# Mutating a nanobody against a Bacillales DUF4440 protein

A tryptophan on a strand of the target, next to an arginine and near a helix bearing a histidine, marked this binding site. The target was a DUF4440 domain-containing protein from Bacillales, possibly one domain of it, and the binder was a nanobody. All structures and outcomes here were computed from models of the interface, and none was measured.

Target sequence: MENESAALKKHLCQLEQMLLKPEIRSSPKEPEKLLADDFFEFGSSGVDEGGLNIRKMTLYDFKIHPLSENAVLPTFRVKDETRRQDTLRSSIWKFCDGRWQMFFHQGTLIKS

Starting nanobody: EVQLVESGGGLVQAGGSLRLSCVASGITFLDFEMAWYRQPPGNERDWVATIWSDITYYADSVKGRFTVSRDNAKNTLYLQMNSLEPEDTATYYCWDGLEAIWGQGTLVTVSS

Predicted starting complex, target first:
Amino acid sequence: MENESAALKKHLCQLEQMLLKPEIRSSPKEPEKLLADDFFEFGSSGVDEGGLNIRKMTLYDFKIHPLSENAVLPTFRVKDETRRQDTLRSSIWKFCDGRWQMFFHQGTLIKS
Amino acid sequence: EVQLVESGGGLVQAGGSLRLSCVASGITFLDFEMAWYRQPPGNERDWVATIWSDITYYADSVKGRFTVSRDNAKNTLYLQMNSLEPEDTATYYCWDGLEAIWGQGTLVTVSS
Repeated sequence: MENESAALKKHLCQLEQMLLKPEIRSSPKEPEKLLADDFFEFGSSGVDEGGLNIRKMTLYDFKIHPLSENAVLPTFRVKDETRRQDTLRSSIWKFCDGRWQMFFHQGTLIKS
Repeated sequence: EVQLVESGGGLVQAGGSLRLSCVASGITFLDFEMAWYRQPPGNERDWVATIWSDITYYADSVKGRFTVSRDNAKNTLYLQMNSLEPEDTATYYCWDGLEAIWGQGTLVTVSS
């Protein structure tokens, strides 16, 4: 039980980190491999931050919050060193049809 | 180029056992999500089992009878199928979650 939770945390952290990689973010097909068919999100800024997909972003303070056996809410921070912005992030991942899929994502700018 | 090649299918009597293998060639992705799916004759593909890290998930219809495992040194995913039933008759496919690719399939026929 505890080993499974730690392994799930590591796995979902890896999936979230893949979505931050420039080569993934710049490809129209790579993010779709990790998304649910009915995926939706609310953007923190509502824009694609000037159209560049090459950004230096670091994920930290990653935590998971199990909602059920097959649904998990990760929460984490993203430091965008290119734009000098920090955001709080949350996602809902579900295990469906044999794989973990991101169902929902939301980012919120961090203000002092 | 990444390829998945399944083997080990065949004809077996009800109550029997088979072990399927899926050899990954090219770049290994065995530390990511990998899964077995099956397509019964005339039906849609069904999920069977998923493994990531050392964590396994099973469809209800195969729990307690099938075991998914992997050998990273051989780049091979396994499915041990015990207590086979005629309803397990299908073409079994290996799936890799990192590249979202499928193998060619191996036929399992369970006779009554």

Numbering runs sequentially along each chain, without an antibody scheme. At the start, the nanobody's Glu33 and Trp52 met the target's His11 and Trp100, while its framework residues Tyr37 and Trp47 lay against the target loop around Asp97. Each step mutated the best nanobody so far, called the reference, and was compared with it.

## Step 1: Glu33Lys and Glu99Asp

Glu33, in CDR1, hydrogen-bonded to the target's His11 and Trp100 backbone and rested against its Arg99. Glu99, in CDR3, formed a salt bridge with target Lys33. The pair of mutations came out far behind in the prediction, with no reliable binding pose. A lysine beside the target's arginine may have been repelled, and the shorter aspartate may have weakened the salt bridge.

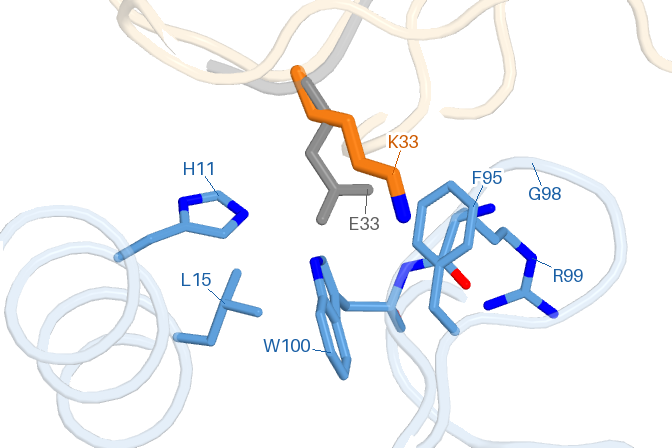
Glu33Lys overlaid on the reference pose near target His11, Arg99 and Trp100, with the old side chain gray, the new one orange and target residues blue. Dashes in these pictures mark polar contacts in a single prediction; the description keeps to bonds found in a majority of the models.

## Step 2: Glu33Tyr, Ala35Lys and Glu99Trp

Both glutamates changed again, along with Ala35, which grazed target Gly98. This variant was expected to reduce affinity greatly, and the model could not place it with confidence. Losing two acids while adding bulk and positive charge probably suited the neighborhood of target Arg99 and Lys33 poorly.

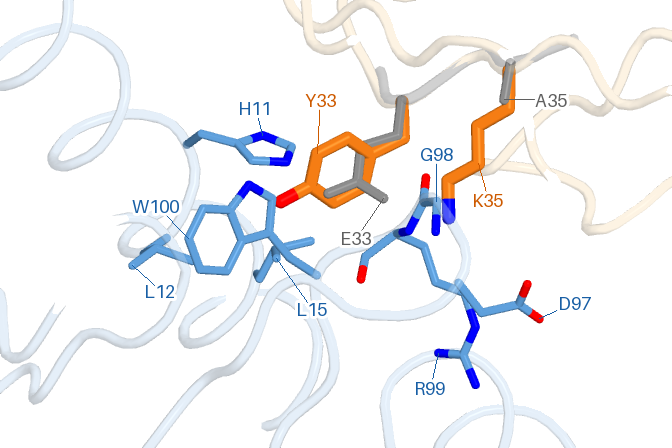
Glu33Tyr and Ala35Lys superimposed on the reference pose, with target His11, Gly98, Arg99 and Trp100.

## Step 3: Trp52Tyr, Ser53His and Tyr57Lys

In CDR2, Trp52 touched the target's Ala7, Leu8, His11 and Trp100, Ser53 had no steady partner, and Tyr57 lay on target Phe95 and Trp100. The triple mutant came out ahead in the prediction and became the reference.

Tyr52 hydrogen-bonded to target Trp100. His53 reached Ala7, Lys10 and His11 on the target helix and hydrogen-bonded to its Gln14. Lys57 lay along target Phe95 and bonded to Asn70. The new polar contacts plausibly outweighed the lost packing, though no single mutation could be credited.

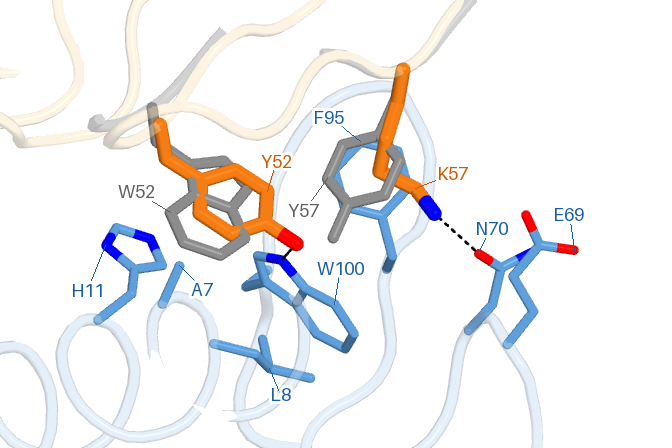
Trp52Tyr and Tyr57Lys among target His11, Asn70, Phe95 and Trp100.

## Step 4: Phe32Leu, Thr50Asp and His53Asn

Phe32 covered the target's His11 and Met18, Thr50 touched its Phe95 and bonded to its Gly98 backbone, and His53 lay along its helix. Predicted affinity fell sharply, and no dependable pose emerged. Removing two rings may have thinned the packing, while Asp50 would have put a charge against a nonpolar surface.

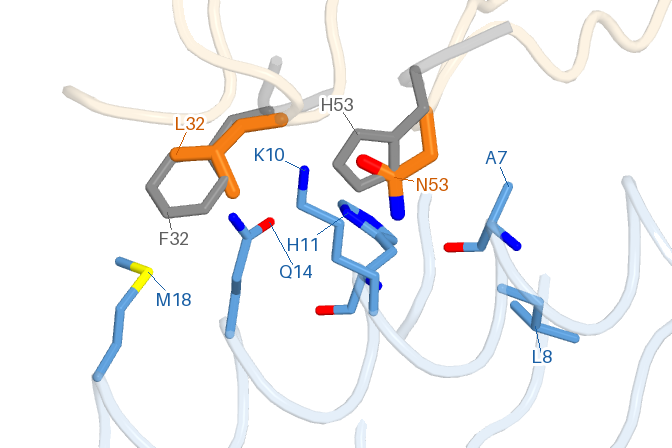
Phe32Leu and His53Asn laid onto the reference pose beside target Lys10, His11, Gln14 and Met18.

## Step 5: Tyr52Phe and Ile55Leu

Tyr52 contacted the target's Leu8, His11 and Trp100, and Ile55 touched its Glu4 and Ala7. Together these mutations were expected to enhance affinity, and both were carried forward.

Phe52 stayed against His11 and Trp100 without the hydrogen bond, while Leu55 took over the contact with Leu8. The nanobody's Lys57 also gained a bond to the target's Glu69 backbone. A closer nonpolar fit may have mattered more than the hydroxyl.

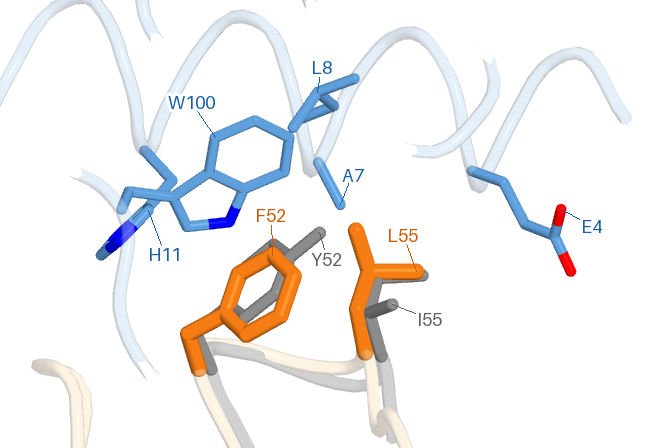
Tyr52Phe and Ile55Leu with target Glu4, Ala7, Leu8, His11 and Trp100.

## Step 6: Thr50Ser and Phe52Tyr

Thr50 met the target's Phe95 and Gly98 backbone, and Phe52 met its His11 and Trp100. Small as the changes were, the prediction put them far behind and gave no trustworthy pose. Tyr52 had been accommodated earlier, so the cause may have been threonine's missing methyl group or a poor fit between tyrosine and Leu55.

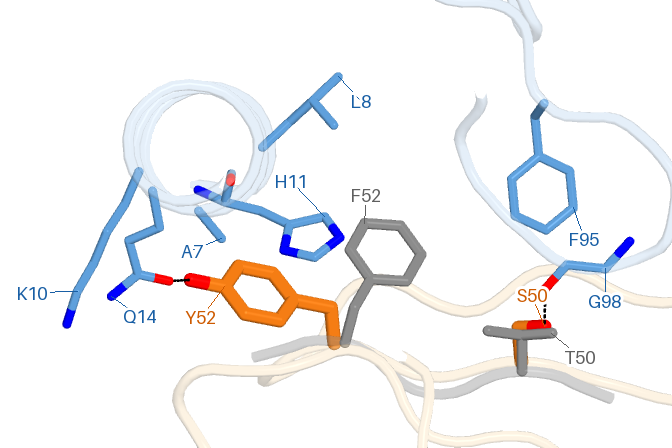
Thr50Ser and Phe52Tyr near target Leu8, His11, Phe95 and Gly98.

## Step 7: Glu33Val and Leu55Lys

Glu33 still bonded to the target's His11 and Trp100 backbone, and Leu55 covered its Glu4, Ala7 and Leu8. A large reduction in affinity was expected, with the pose left uncertain. Valine cannot make side-chain hydrogen bonds, and lysine probably suited the nonpolar Ala7 and Leu8 less well.

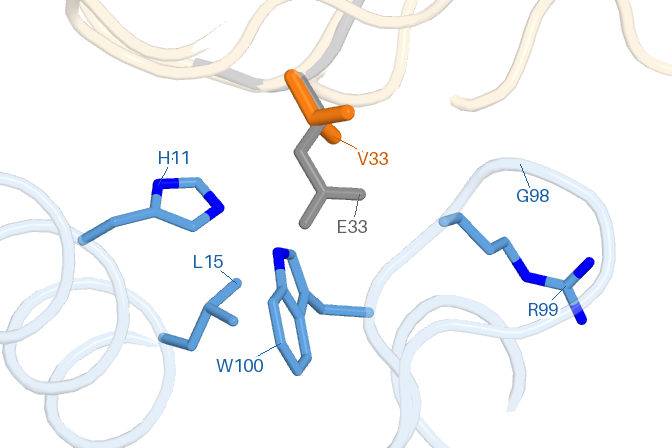
Glu33Val overlaid on the reference pose by target His11, Arg99 and Trp100.

## Step 8: Glu33Tyr and Glu99Arg

Glu33 retained its target partners His11, Arg99 and Trp100, whereas the nanobody's Glu99 no longer had a steady contact. The variant finished far behind in the prediction.

Tyr33 nevertheless reproduced glutamate's contacts, including the hydrogen bonds, and the new arginine found no lasting partner. The contacts therefore did not explain the loss. Charge might, since two acids were removed and a base added near basic target residues.

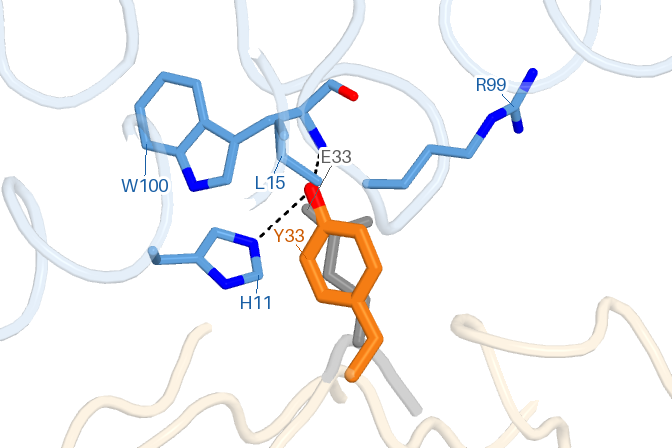
Glu33Tyr with target His11, Leu15, Arg99 and Trp100.

## Step 9: Thr50Ala and His53Tyr

Thr50 touched target Phe95 and bonded to the Gly98 backbone, while His53 now leaned only on target Lys10. The mutations were expected to reduce affinity substantially.

Tyr53 touched both Lys10 and His11, and Ala50 still reached Phe95, but the bond to Gly98 was gone. That bond was a likely part of the cost, although a hydroxyl alone had not sufficed in the Ser50 variant.

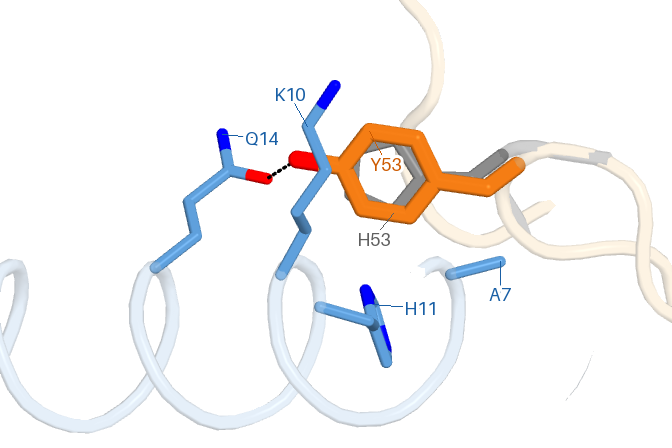
His53Tyr beside target Ala7, Lys10, His11 and Gln14.

## Step 10: Phe32Ile, Glu33Val and Glu99Trp

Phe32 spanned the target's His11, Leu15 and Met18, Glu33 bonded to its His11 and Trp100, and Glu99 lacked a steady partner. This combination trailed far behind in the prediction and could not be positioned reliably. The short, branched replacements in CDR1 probably gave up both ring packing and hydrogen bonding.

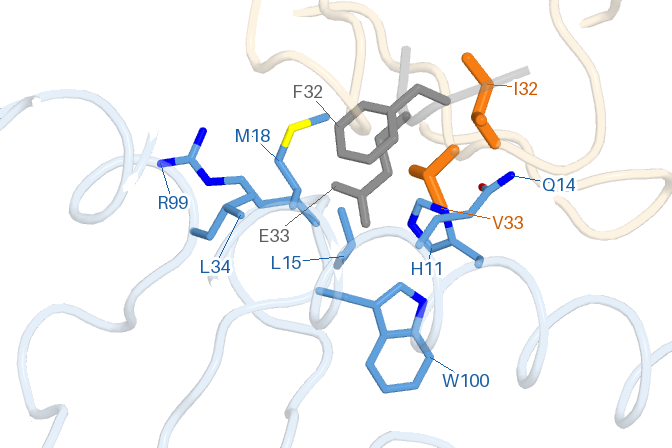
Phe32Ile and Glu33Val near target His11, Leu15, Met18 and Trp100.

## Step 11: Thr50Asn, Leu55Arg and Lys57Val

Thr50 met target Phe95 and Gly98, Leu55 covered target Glu4, Ala7 and Leu8, and Lys57 touched Phe95 while bonding to target Glu69 and Asn70. Affinity was expected to drop steeply, and the model settled on no convincing pose. Valine could not replace lysine's bonds, and the other two mutations may have disturbed nonpolar packing.

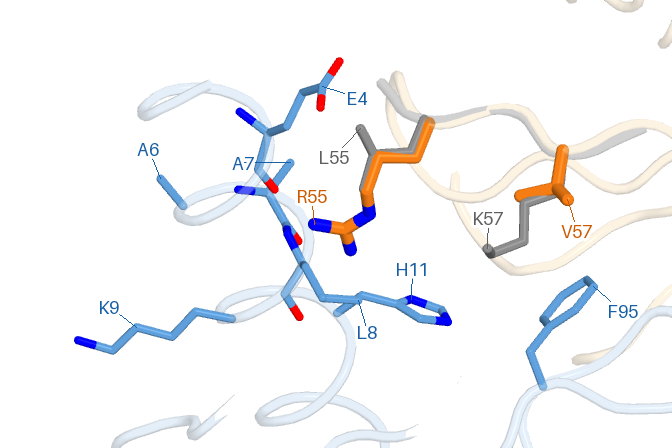
Leu55Arg and Lys57Val superimposed on the reference pose, with target Glu4, Ala7, Leu8 and Phe95.

## Step 12: Asp54Ser and Ala100Gln

Neither Asp54 in CDR2 nor Ala100 in CDR3 had a steady target contact in the reference. Their replacements came out ahead in the prediction, and this variant became the new reference.

Gln100 hydrogen-bonded to the target's Glu30 backbone and rested against Glu30 and Lys33, while Ser54 brushed target Glu2 and Ala7. Glutamine's reach probably added a foothold, and removing an acid near Glu2 may also have helped. The two effects were not separated.

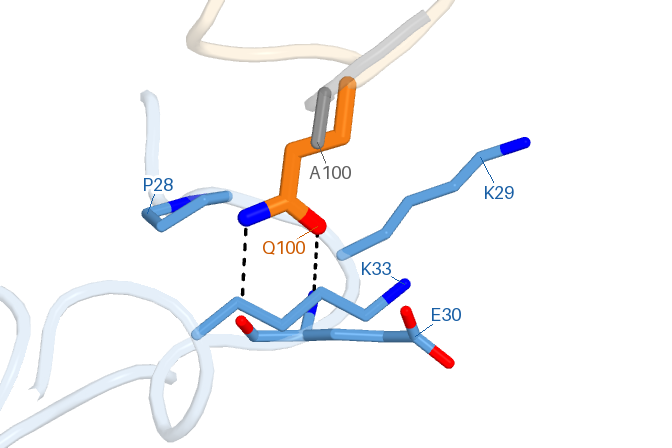
Ala100Gln beside target Pro28, Lys29, Glu30 and Lys33.

## Step 13: Phe52Tyr and Leu98Glu

Phe52 sat against target His11 and Trp100. Leu98 lay along the target's Ser26, Ser27 and Pro28, with a backbone-to-backbone hydrogen bond to its Lys29. The pair was expected to reduce affinity.

Tyr52 kept the same partners, but Glu98 held none. A charged side chain likely preferred water to this loop, taking the backbone bond away with it.

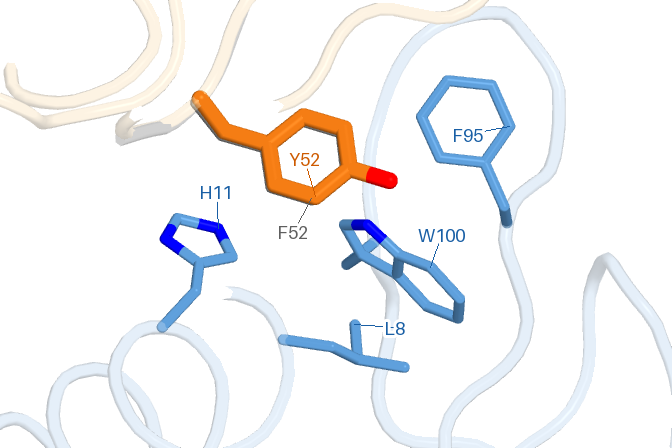
Phe52Tyr with target Leu8, His11, Phe95 and Trp100.

## Step 14: Ala35Leu and Ser54Asn

Both original residues made only glancing contacts, Ala35 with target Gly98 and Ser54 with target Glu2 and Ala7. The prediction placed the variant far behind.

Leu35 grazed target Gly98 and Arg99, and Asn54 only Ala7. Elsewhere, the nanobody's Tyr37 lost its bond to the target's Asp97 backbone, Glu33 stopped packing against Trp100, and His53 shifted from His11 to Ala7. The larger leucine may have wedged the surfaces apart.

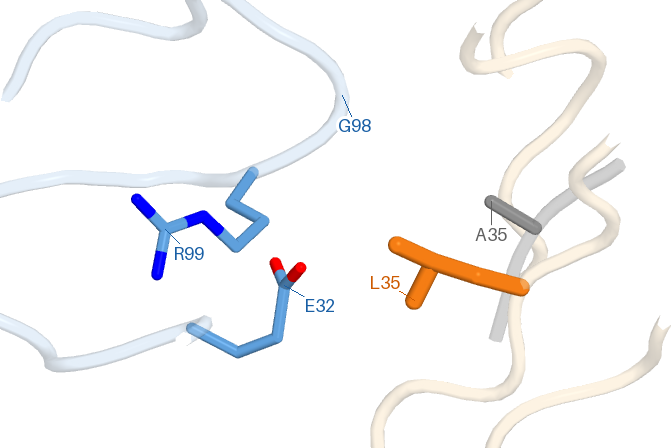
Ala35Leu near target Glu32, Gly98 and Arg99.

## Step 15: Glu33Trp and Gly97Phe

Glu33 was bonded to target His11 and Trp100, and Gly97 lightly touched target Pro28. A large loss of affinity was predicted, without a credible pose. Tryptophan removed the acid beside target Arg99, and phenylalanine may have crowded CDR3 or restricted its backbone.

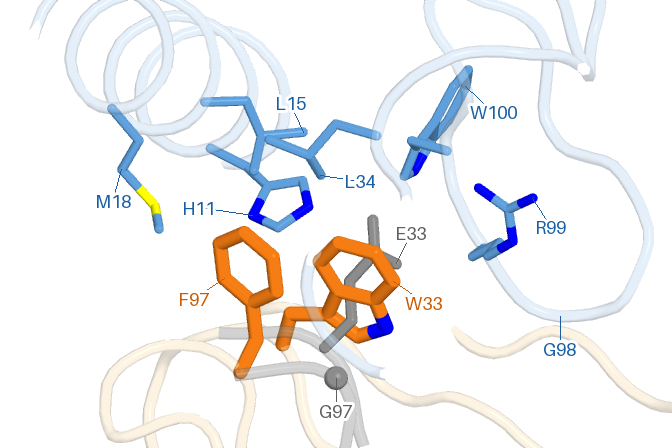
Glu33Trp and Gly97Phe among target His11, Met18, Arg99 and Trp100.

## Step 16: Ser54Asn, Lys57Met and Glu99Arg

Ser54 brushed target Glu2 and Ala7, and Glu99 brushed target Lys29. Lys57 lay on the target's Phe95 and Trp100 and bonded to its Glu69 backbone and Asn70. The three mutations came out behind in the prediction.

Met57 kept only Phe95, Asn54 grazed Ala7, and the new arginine had no steady partner. Added packing by the nanobody's Tyr37 and Phe52 did not compensate. Methionine resembles lysine's stalk but lacks its amine, so the missing bonds probably contributed.

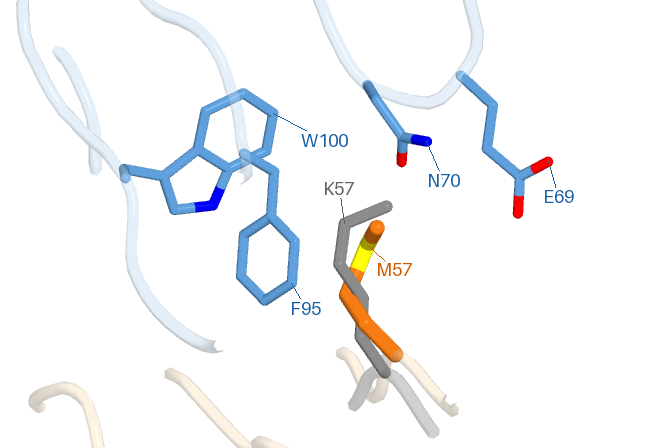
Lys57Met with target Glu69, Asn70, Phe95 and Trp100.

## Step 17: Phe52Leu and Ser54Asp

Phe52 rested on target His11 and Trp100, and Ser54 skimmed target Glu2 and Ala7. These mutations were expected to reduce affinity considerably.

Leu52 touched target Leu8 and His11 but not Trp100, and Asp54 had no steady contact. The nanobody's Glu33 also lost its packing on Trp100, and Leu55 lost Leu8. An aromatic ring at position 52 seemed to help seat its neighbors, though the restored acid may have shared the blame.

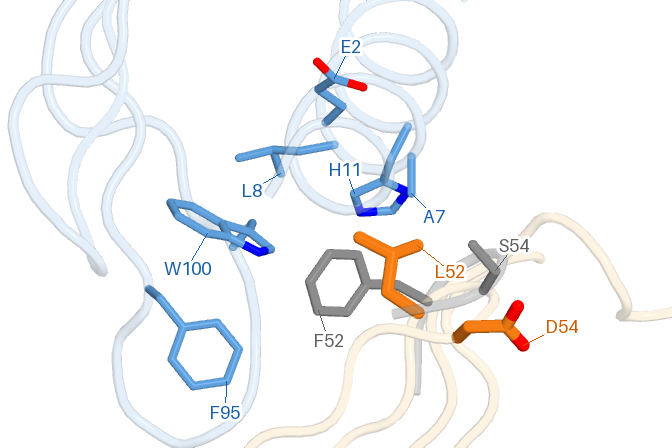
Phe52Leu and Ser54Asp near target Glu2, Leu8, His11 and Trp100.

## The resulting nanobody

The reference from step 12 was the best overall. It carried Trp52Phe, Ser53His, Asp54Ser, Ile55Leu, Tyr57Lys and Ala100Gln, had a confidently modelled interface, and came out far ahead of the starting nanobody in the prediction.

Final sequence: EVQLVESGGGLVQAGGSLRLSCVASGITFLDFEMAWYRQPPGNERDWVATIFHSLTKYADSVKGRFTVSRDNAKNTLYLQMNSLEPEDTATYYCWDGLEQIWGQGTLVTVSS

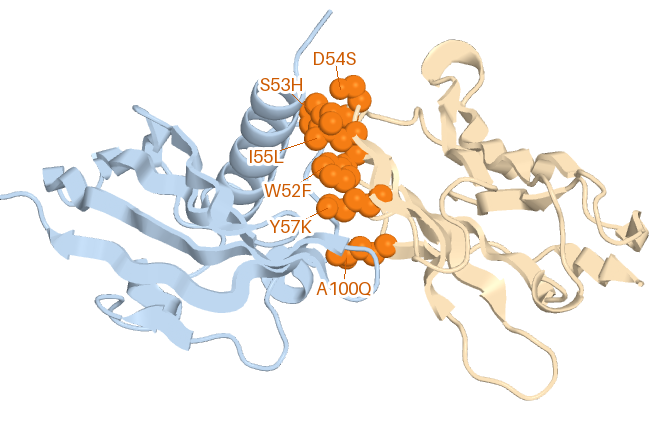
The final complex, with the target pale blue, the nanobody pale orange and side chains that differ from the start as orange spheres.

## What this target wants from a binder

The predictions favored a core built around the target's His11 and Trp100, with glutamate at nanobody position 33 and aromatic rings at 32 and 52. They also favored Thr50 against target Phe95 and Gly98, supported by the nanobody's unchanged Tyr37, Trp47 and Trp95.

Around that core, the preferred nanobody had His53 and Leu55 along the target helix, and Lys57 reaching across target Phe95 to Glu69 and Asn70. Position 54 held a small, neutral serine. In CDR3, nonpolar Leu98 and hydrogen-bonding Gln100 engaged the target from Ser26 to Lys33.

The predictions disfavored variants that replaced the nanobody's Glu33 or Thr50, enlarged its Ala35 or Gly97, or put a charge at position 55 or 98. Every step combined mutations, so these preferences remain inferences from groups of changes.